A glutamate on a strand of this Flavobacteriaceae N-acetyltransferase draws salt bridges from two arginines of the starting antibody Fv. Structures and binding outcomes here all come from model predictions, and none is an experimental result.

Target: MKVSVEKNLERRRYETEVNGYTAFIEYIKAKNAIYLTHTEVPVQLEGHGVGTAMVKEVLNRLKEEGDKVAPLCPFVAAFIKKNREWVPMVADGYNVG

Starting Fv: VH: EVQLQQSGADLVKPGASVKLSCTASGFTSTKIVFHWVKQRPEQGLEWIGRIRAKNGNTKYDPKFQGKATITTDTSSNTAYLQLSSLTSEDTAVYYCASIEFIGGKQVAYWGQGTSVTVSS VL: DIQMTQSPASLSASVGETVTITCRASGNIIGYLAWYQQKQGKSPQLLVYSASNLADGVPSRFSGSGSGTQYSLKINSLQPEDFGSYYCQHTVSPPHTFGGGTKLEIK

This is the structural model for those sequences.
């Protein structure tokens, strides 16, 4: 499954719209990493893989931009822990176990 | 009663612009999303775009970028569709619609349609 | 963007027959598909949402099914008031494109 992700600079979050509902990942831009701090998937979108698809698309975008990620959000950390091909994107000083 | 009331039919000349309106009444939600749909004579439905009344955020089908501009007036629960540089291809009925989620069920409200005729 | 291919474009059937209209999406729409009926000169009316849920007031002879990229609308025991045009629409992501439509004519 693939979703379209937009970066909302004003709210400092990545967003995707599915079936009229917005899921998002909040971020903080630091000098050496992008901190992914909070993920929200509306209850109406649960059970369809929207959250996982959004994380994957955000990580793809950060990879293309040459950024490292600090997965402070448990949802993102769990995704990377389960999908080890993304571990190289994790910033120094952080790990997903 | 929940209603979407659309503005009346327009006869316009090529190259002109037209601005259609759609006013919502009877809605309990303050987060109305207006969709615009085009239907040429004897043709199917084409999704133009949508606007979120609360914050003015829009999405368009790329086919209508540069042709259509969707705006809203939150104080009057009205959405507008402006069509620019009109040609005969813009002759159509234009519908507004709102898709609501009430009690776990989806409900669709449609306006009556506005006929736009582009003629020299 | 996701395109919807609807078939057939037109269909003639007799009262009492069962008909099926299909839509294929160019990408997975995960069940975010609506079916609309449009009678001549009228606004579209929602029949089915989320692929298989009947909208309020829709007769039980209508049913929707499908998943992934393949979806169907079935009309059992066709009635005279069922003639008109039918459209599928996905809503998984903007643009919310419609299928090309099916004109159902009663013999």
């Amino acid at each position: 499954m693939k979703v379209s992700v937009e970066k909302n600079l004003e709210r400092r979050r990545y967003e995707t719209e599915v079936n009229g509902y917005t899921a998002f990942i909040e971020y903080i831009k630091a000098k050496n990493a992008i901190y992914l701090t909070h993920t929200e998937v509306p209850v109406q979108l649960e059970g369809h893989g929207v959250g996982t698809a959004m994380v994957k698309e955000v990580l793809n975008r950060l990879k293309e931009e040459g950024d490292k990620v600090a997965p402070l959000c448990p949802f993102v950390a769990a995704f990377i822990k389960k999908n080890r091909e993304w571990v190289p994107m994790v910033a120094d000083g952080y790990n997903v176990g | 009663e929940v209603q979407l009331q659309q503005s009346g039919a327009d006869l316009v000349k090529p190259g002109a612009s037209v601005k259609l309106s759609c006013t919502a009444s009877g809605f309990t939600s303050t987060k109305i999303v207006f969709h615009w749909v085009k239907q040429r004579p004897e043709q199917g439905l084409e999704w133009i775009g949508r606007i979120r009344a609360k914050n003015g955020n829009t999405k368009y089908d790329p086919k209508f970028q540069g042709k259509a501009t969707i705006t809203t007036d939150t104080s009057s629960n009205t959405a507008y569709l402006q069509l620019s540089s009109l040609t005969s291809e813009d002759t159509a009925v234009y519908y507004c619609a709102s898709i609501e989620f009430i009690g776990g069920k989806q409900v669709a409200y449609w306006g009556q349609g506005t006929s736009v005729t582009v003629s020299s | 963007d996701i395109q919807m291919t609807q078939s057939p474009a037109s269909l003639s059937a007799s009262v009492g027959e069962t008909v099926t209209i299909t839509c294929r999406a160019s990408g997975n729409i995960i069940g975010y598909l609506a079916w609309y009926q449009q009678k001549q000169g009228k606004s579209p009316q929602l029949l089915v949402y989320s692929a298989s849920n009947l909208a309020d007031g829709v007769p039980s002879r209508f049913s929707g099914s499908g998943s992934g990229t393949q979806y169907s609308l079935k009309i059992n025991s066709l009635q005279p008031e069922d003639f008109g045009s039918y459209y599928c629409q996905h809503t998984v992501s903007p643009p919310h494109t419609f299928g090309g439509g099916t004109k159902l004519e009663i013999k």

Numbering runs sequentially along each chain. The glutamate is target E17, its partners are heavy-chain R50 and R52, and heavy-chain K59 pairs with target E6. The light chain meets target N19 and a largely nonpolar surface formed by M1, V18, L45 and H48.

## Candidate 1

Heavy-chain R50Y and R52Y with light-chain T91S make the modelled interaction much weaker than the start. No reliable pose emerges. Tyrosines cannot replace the salt bridges to target E17, a plausible cause, though the threonine that hydrogen-bonds to target N19 changes too.

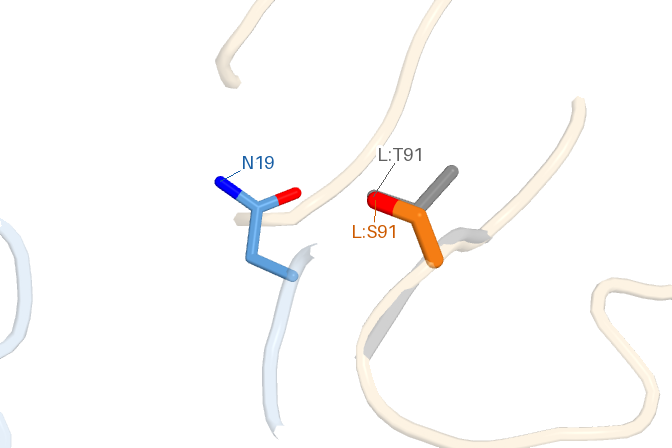
Light-chain T91S is overlaid on the earlier pose near target N19, with the old side chain gray, the new one orange and the target blue. Only one of the repeated predictions is pictured each time, with dashes for its possible hydrogen bonds; the text counts only contacts that most of the models share.

## Candidate 2

With light-chain Y32N and P94N, the modelled interaction weakens sharply. The tyrosine lies against target V18, N19, L45 and H48, and the proline against target E17. Small polar asparagines probably cover these surfaces poorly, but the complex is too uncertain to inspect.

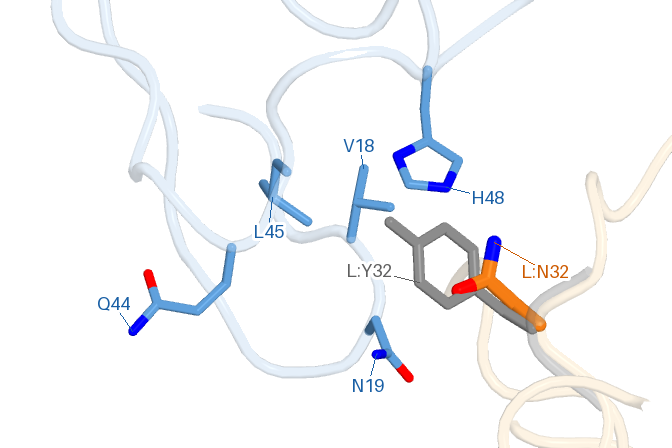
Light-chain Y32N is overlaid on the earlier pose beside target V18, N19, L45 and H48.

## Candidate 3

Light-chain S93N strengthens the modelled interaction and gives a new running best. Serine only grazes target E17, whereas asparagine hydrogen-bonds to target T16 and the backbones of S4 and E17. Its longer reach and its amide, both donor and acceptor, seem to suit these polar groups. Neighbouring light-chain V92 also gains contact with target V18.

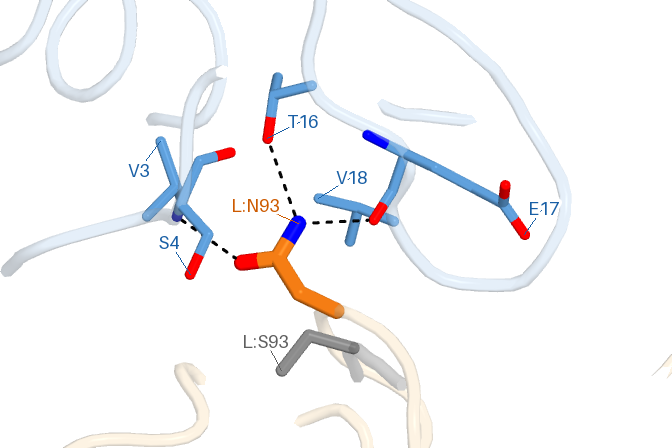
Light-chain S93N is shown with target S4, T16 and E17.

## Candidate 4

Combining heavy-chain R50S and R52G with light-chain I30M leaves the modelled interaction far weaker. The Fv cannot be placed with confidence. Losing both charged partners of target E17 is again the likely reason, although the methionine's effect is not isolated.

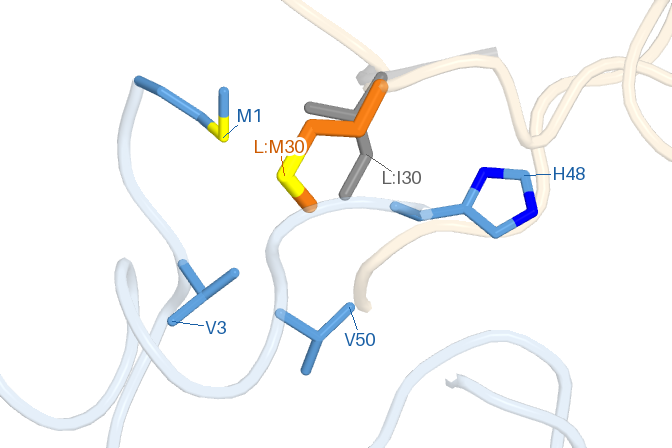
Light-chain I30M appears beside target M1, H48 and V50.

## Candidate 5

Light-chain Y32F and P94L leave the modelled interaction about the same, and neither is kept. Phenylalanine retains the tyrosine's contacts except target V50, suggesting that the ring matters more than the hydroxyl. Leucine scarcely reaches target E17, and backbone hydrogen bonds with target H48 and S4 disappear elsewhere without evident net cost.

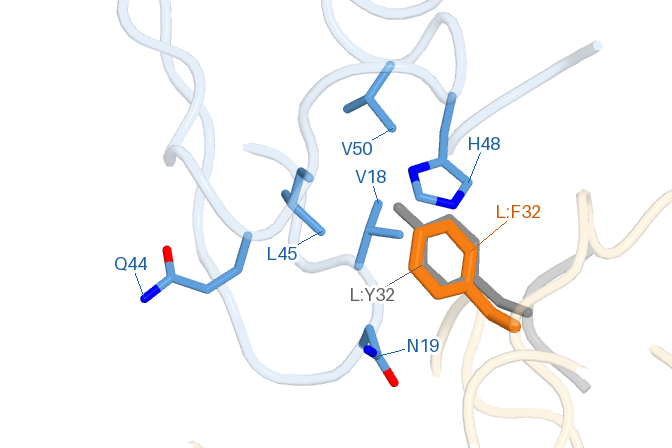
Light-chain Y32F is shown among target V18, N19, L45, H48 and V50.

## Candidate 6

After light-chain I30L and V92F, the modelled interaction gets stronger, so both join the running best. Leucine keeps the contacts with target M1 and H48 and adds V50. In CDR-L3, phenylalanine extends beyond target V18 to K2 and V3. Either replacement, or both, may help by burying more nonpolar surface.

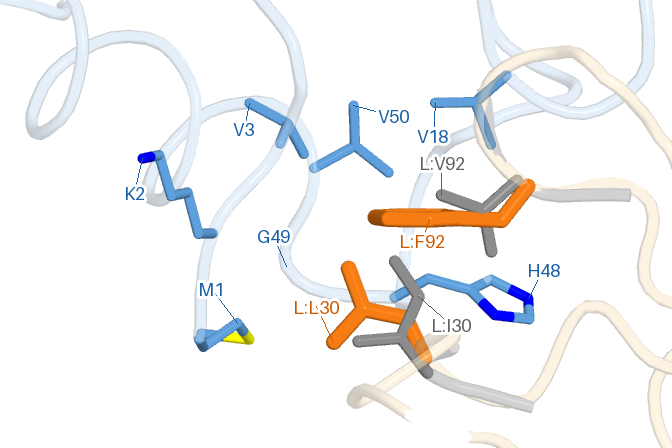
Light-chain I30L and V92F appear with target M1, K2, V3, V18 and V50.

## Candidate 7

Light-chain L30F alone weakens the modelled interaction greatly. The ring still meets target M1, but the backbone hydrogen bond to target H48 goes, and both this residue and light-chain Y32 lose target V50. A rigid aromatic group may be too bulky for CDR-L1 to settle here.

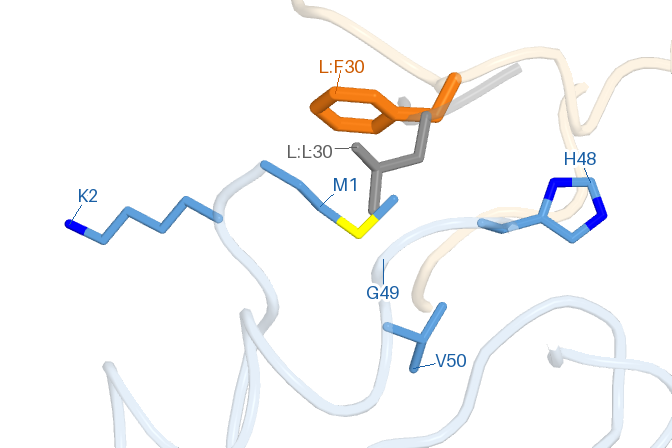
Light-chain L30F is drawn near target M1, H48 and V50.

## Candidate 8

Heavy-chain F101D with light-chain F92V and N93S yields a much weaker modelled interaction. The light-chain reversions give up packing against target K2 and V3 and the asparagine's hydrogen bonds, which probably explains much of the drop. In CDR-H3, aspartate trades packing against target Y21 and Q44 for a hydrogen bond to Y21.

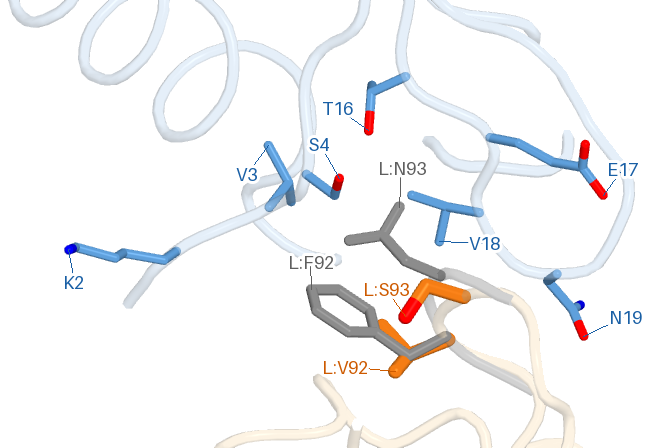
Light-chain N93S and F92V are shown with target K2, V3, S4, T16 and E17.

## Candidate 9

Light-chain N28D, L30I and Y32F together make the modelled interaction stronger, and all are carried forward. Aspartate rests against target M1, which asparagine only brushes. Positions 30 and 32 lose target V50, while light-chain F92 gains target M1 and a backbone-to-backbone hydrogen bond with N19. The loops may seat more favorably, but no single replacement can take the credit.

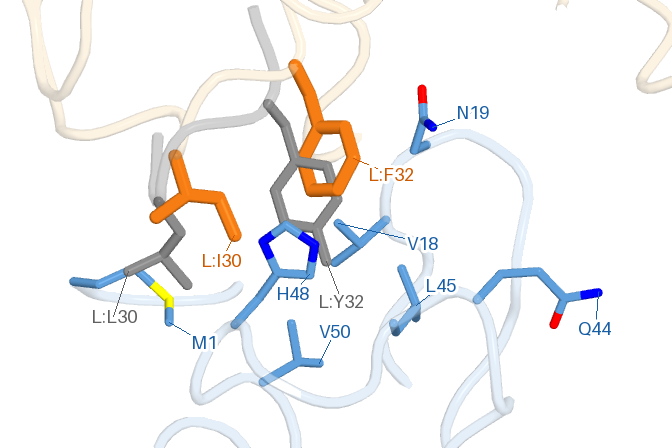
Light-chain Y32F and L30I appear with target M1, V18, N19, L45 and H48.

## Candidate 10

Heavy-chain F101W makes little difference to the modelled interaction and is dropped. Phenylalanine leans on target Y21, while the larger tryptophan only skims N19 and Y21. That packing apparently contributes little.

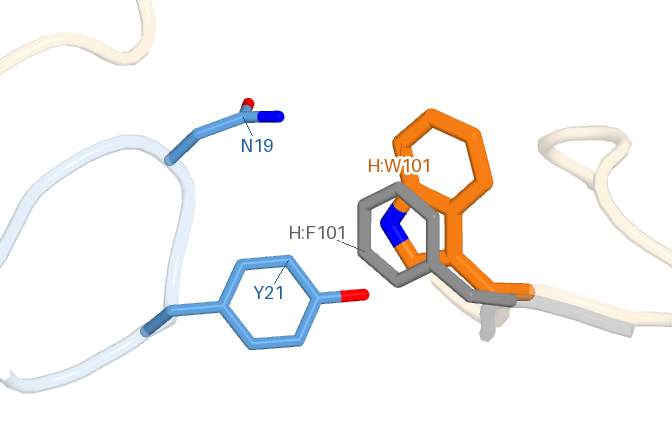
Heavy-chain F101W is shown beside target N19 and Y21.

## Candidate 11

With heavy-chain K59H and F101M plus light-chain I30F, the modelled interaction becomes far weaker. Histidine loses the salt bridge to target E6, while methionine keeps target Y21 and adds Q44. The new phenylalanine loses target H48, and light-chain F92 loses target K2 and its bond to N19. Candidate 7 makes the ring at position 30 a suspect, alongside the missing charge.

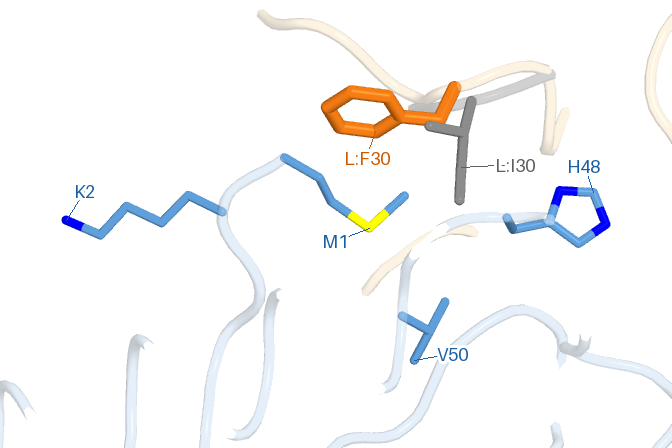
Light-chain I30F is drawn with target M1, K2, H48 and V50.

## Candidate 12

Heavy-chain R50Q and light-chain F92Y weaken the modelled interaction markedly. Glutamine offers target E17 a hydrogen bond in place of a salt bridge. Tyrosine bonds to the backbone of target K2 but gives up M1 and the N19 backbone bond. Either the lost charge or the added hydroxyl could be responsible.

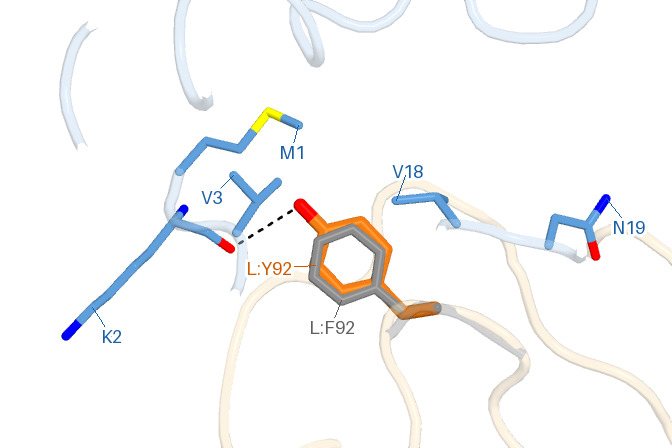
Light-chain F92Y appears among target M1, K2, V3, V18 and N19.

## Candidate 13

Heavy-chain K59D with light-chain T91R and F92Y produces a much weaker modelled interaction. Without a dependable pose, the reasons are conjecture: aspartate may repel target E6, arginine may crowd target N19, and tyrosine may disturb the packing around target M1.

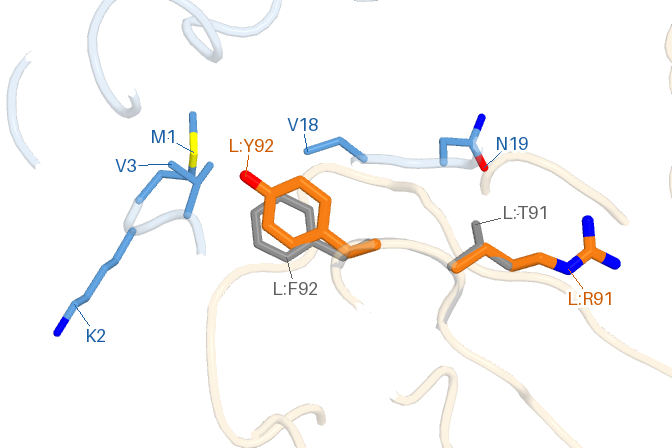
Light-chain F92Y and T91R are overlaid on the earlier pose near target M1, V18 and N19.

## Candidate 14

Under light-chain D28E and N93L, the modelled interaction loses a great deal of strength. Glutamate does not maintain the contact with target M1. Leucine still touches target V3, but its side chain cannot hydrogen-bond to S4, T16 or E17, plausibly the larger loss.

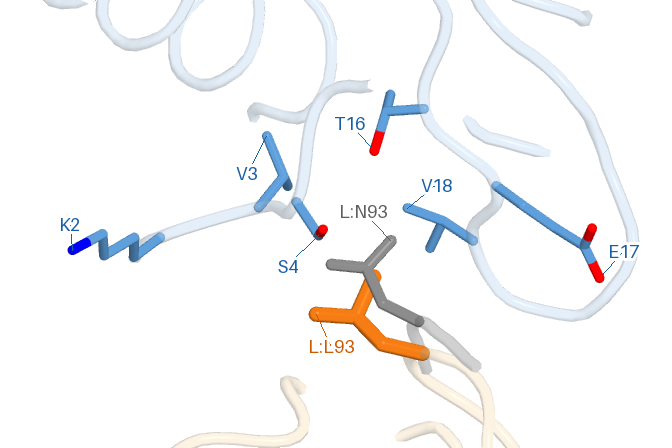
Light-chain N93L is shown with target V3, S4, T16 and E17.

## Candidate 15

Light-chain N93W by itself makes the modelled interaction far weaker. Tryptophan covers target K2, V3 and S4 but makes none of the asparagine's hydrogen bonds, and light-chain D28 and F92 lose target M1. Bulk seems a poor substitute for a fitted polar group.

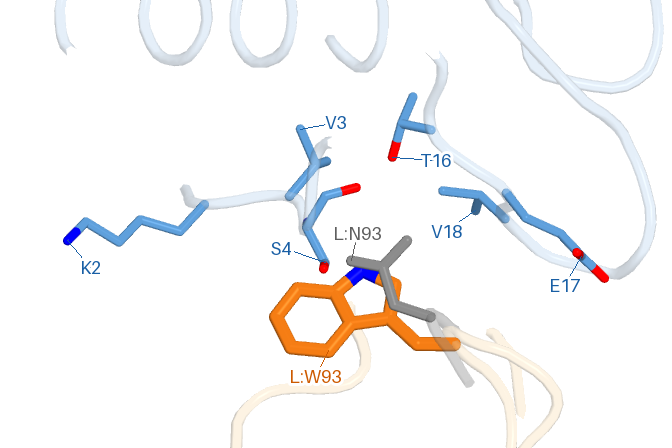
Light-chain N93W is drawn beside target K2, V3, S4, T16 and E17.

## Candidate 16

Heavy-chain F101Q and light-chain T91Q leave the modelled interaction essentially unchanged, and the running best stands. Contact with target Y21 fades. Light-chain Q91 keeps only the backbone-to-backbone bond with target N19, suggesting that the threonine side chain is dispensable.

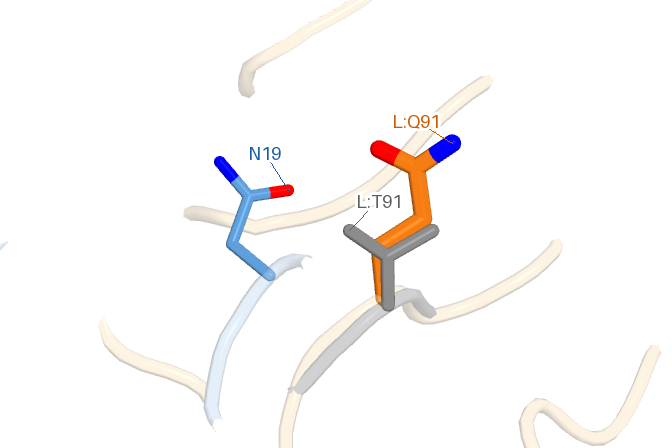
Light-chain T91Q appears next to target N19.

## Candidate 17

Light-chain I30L and F32M weaken the modelled interaction substantially. Methionine retains target V18 and N19 but loses L45, and both positions lose target H48. Since leucine is tolerated in candidate 6, removal of the flat ring is the likelier cause.

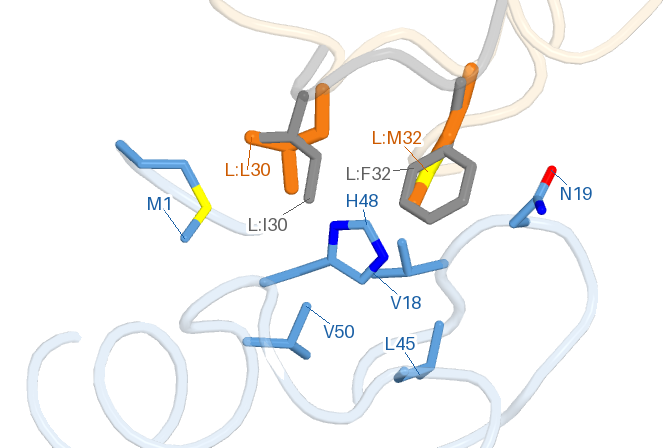
Light-chain F32M and I30L are shown with target M1, V18, N19, L45 and H48.

## The final design and what the predictions favor

Candidate 9 is the overall best, with a modelled interaction far stronger than the start and a confidently predicted interface. It carries light-chain N28D, Y32F, V92F and S93N, and its heavy chain is unchanged.

Final Fv: VH: EVQLQQSGADLVKPGASVKLSCTASGFTSTKIVFHWVKQRPEQGLEWIGRIRAKNGNTKYDPKFQGKATITTDTSSNTAYLQLSSLTSEDTAVYYCASIEFIGGKQVAYWGQGTSVTVSS VL: DIQMTQSPASLSASVGETVTITCRASGDIIGFLAWYQQKQGKSPQLLVYSASNLADGVPSRFSGSGSGTQYSLKINSLQPEDFGSYYCQHTFNPPHTFGGGTKLEIK

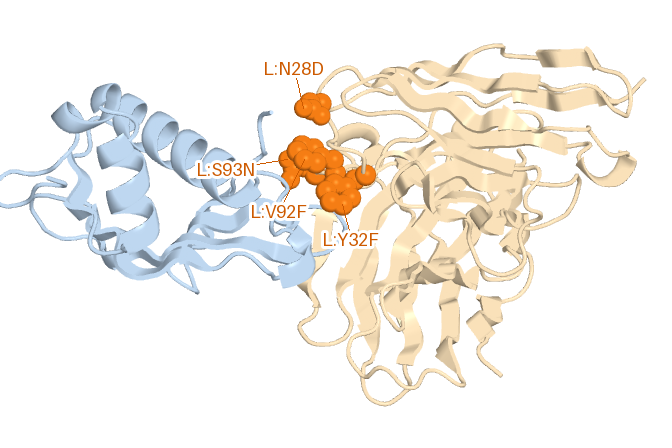
The final complex shows the target in pale blue and the binder in pale orange, with side chains that differ from the start as orange spheres.

The predictions favor positive charges at heavy-chain 50, 52 and 59, facing target E17 and E6, although these are only ever replaced alongside other residues. The clearest preference is asparagine at light-chain 93, hydrogen-bonding to target S4, T16 and E17.

For the nonpolar surface, they favor phenylalanine at light-chain 92, an aromatic ring at 32, and isoleucine or leucine at 30. Aspartate at 28 belongs to the best combination, but its own contribution is unknown. Heavy-chain 101 and light-chain 91 and 94 appear to tolerate some change.

They argue against stripping the CDR-H2 charges, putting phenylalanine at light-chain 30, removing the ring at light-chain 32, or trading the amide at light-chain 93 for hydrophobic bulk.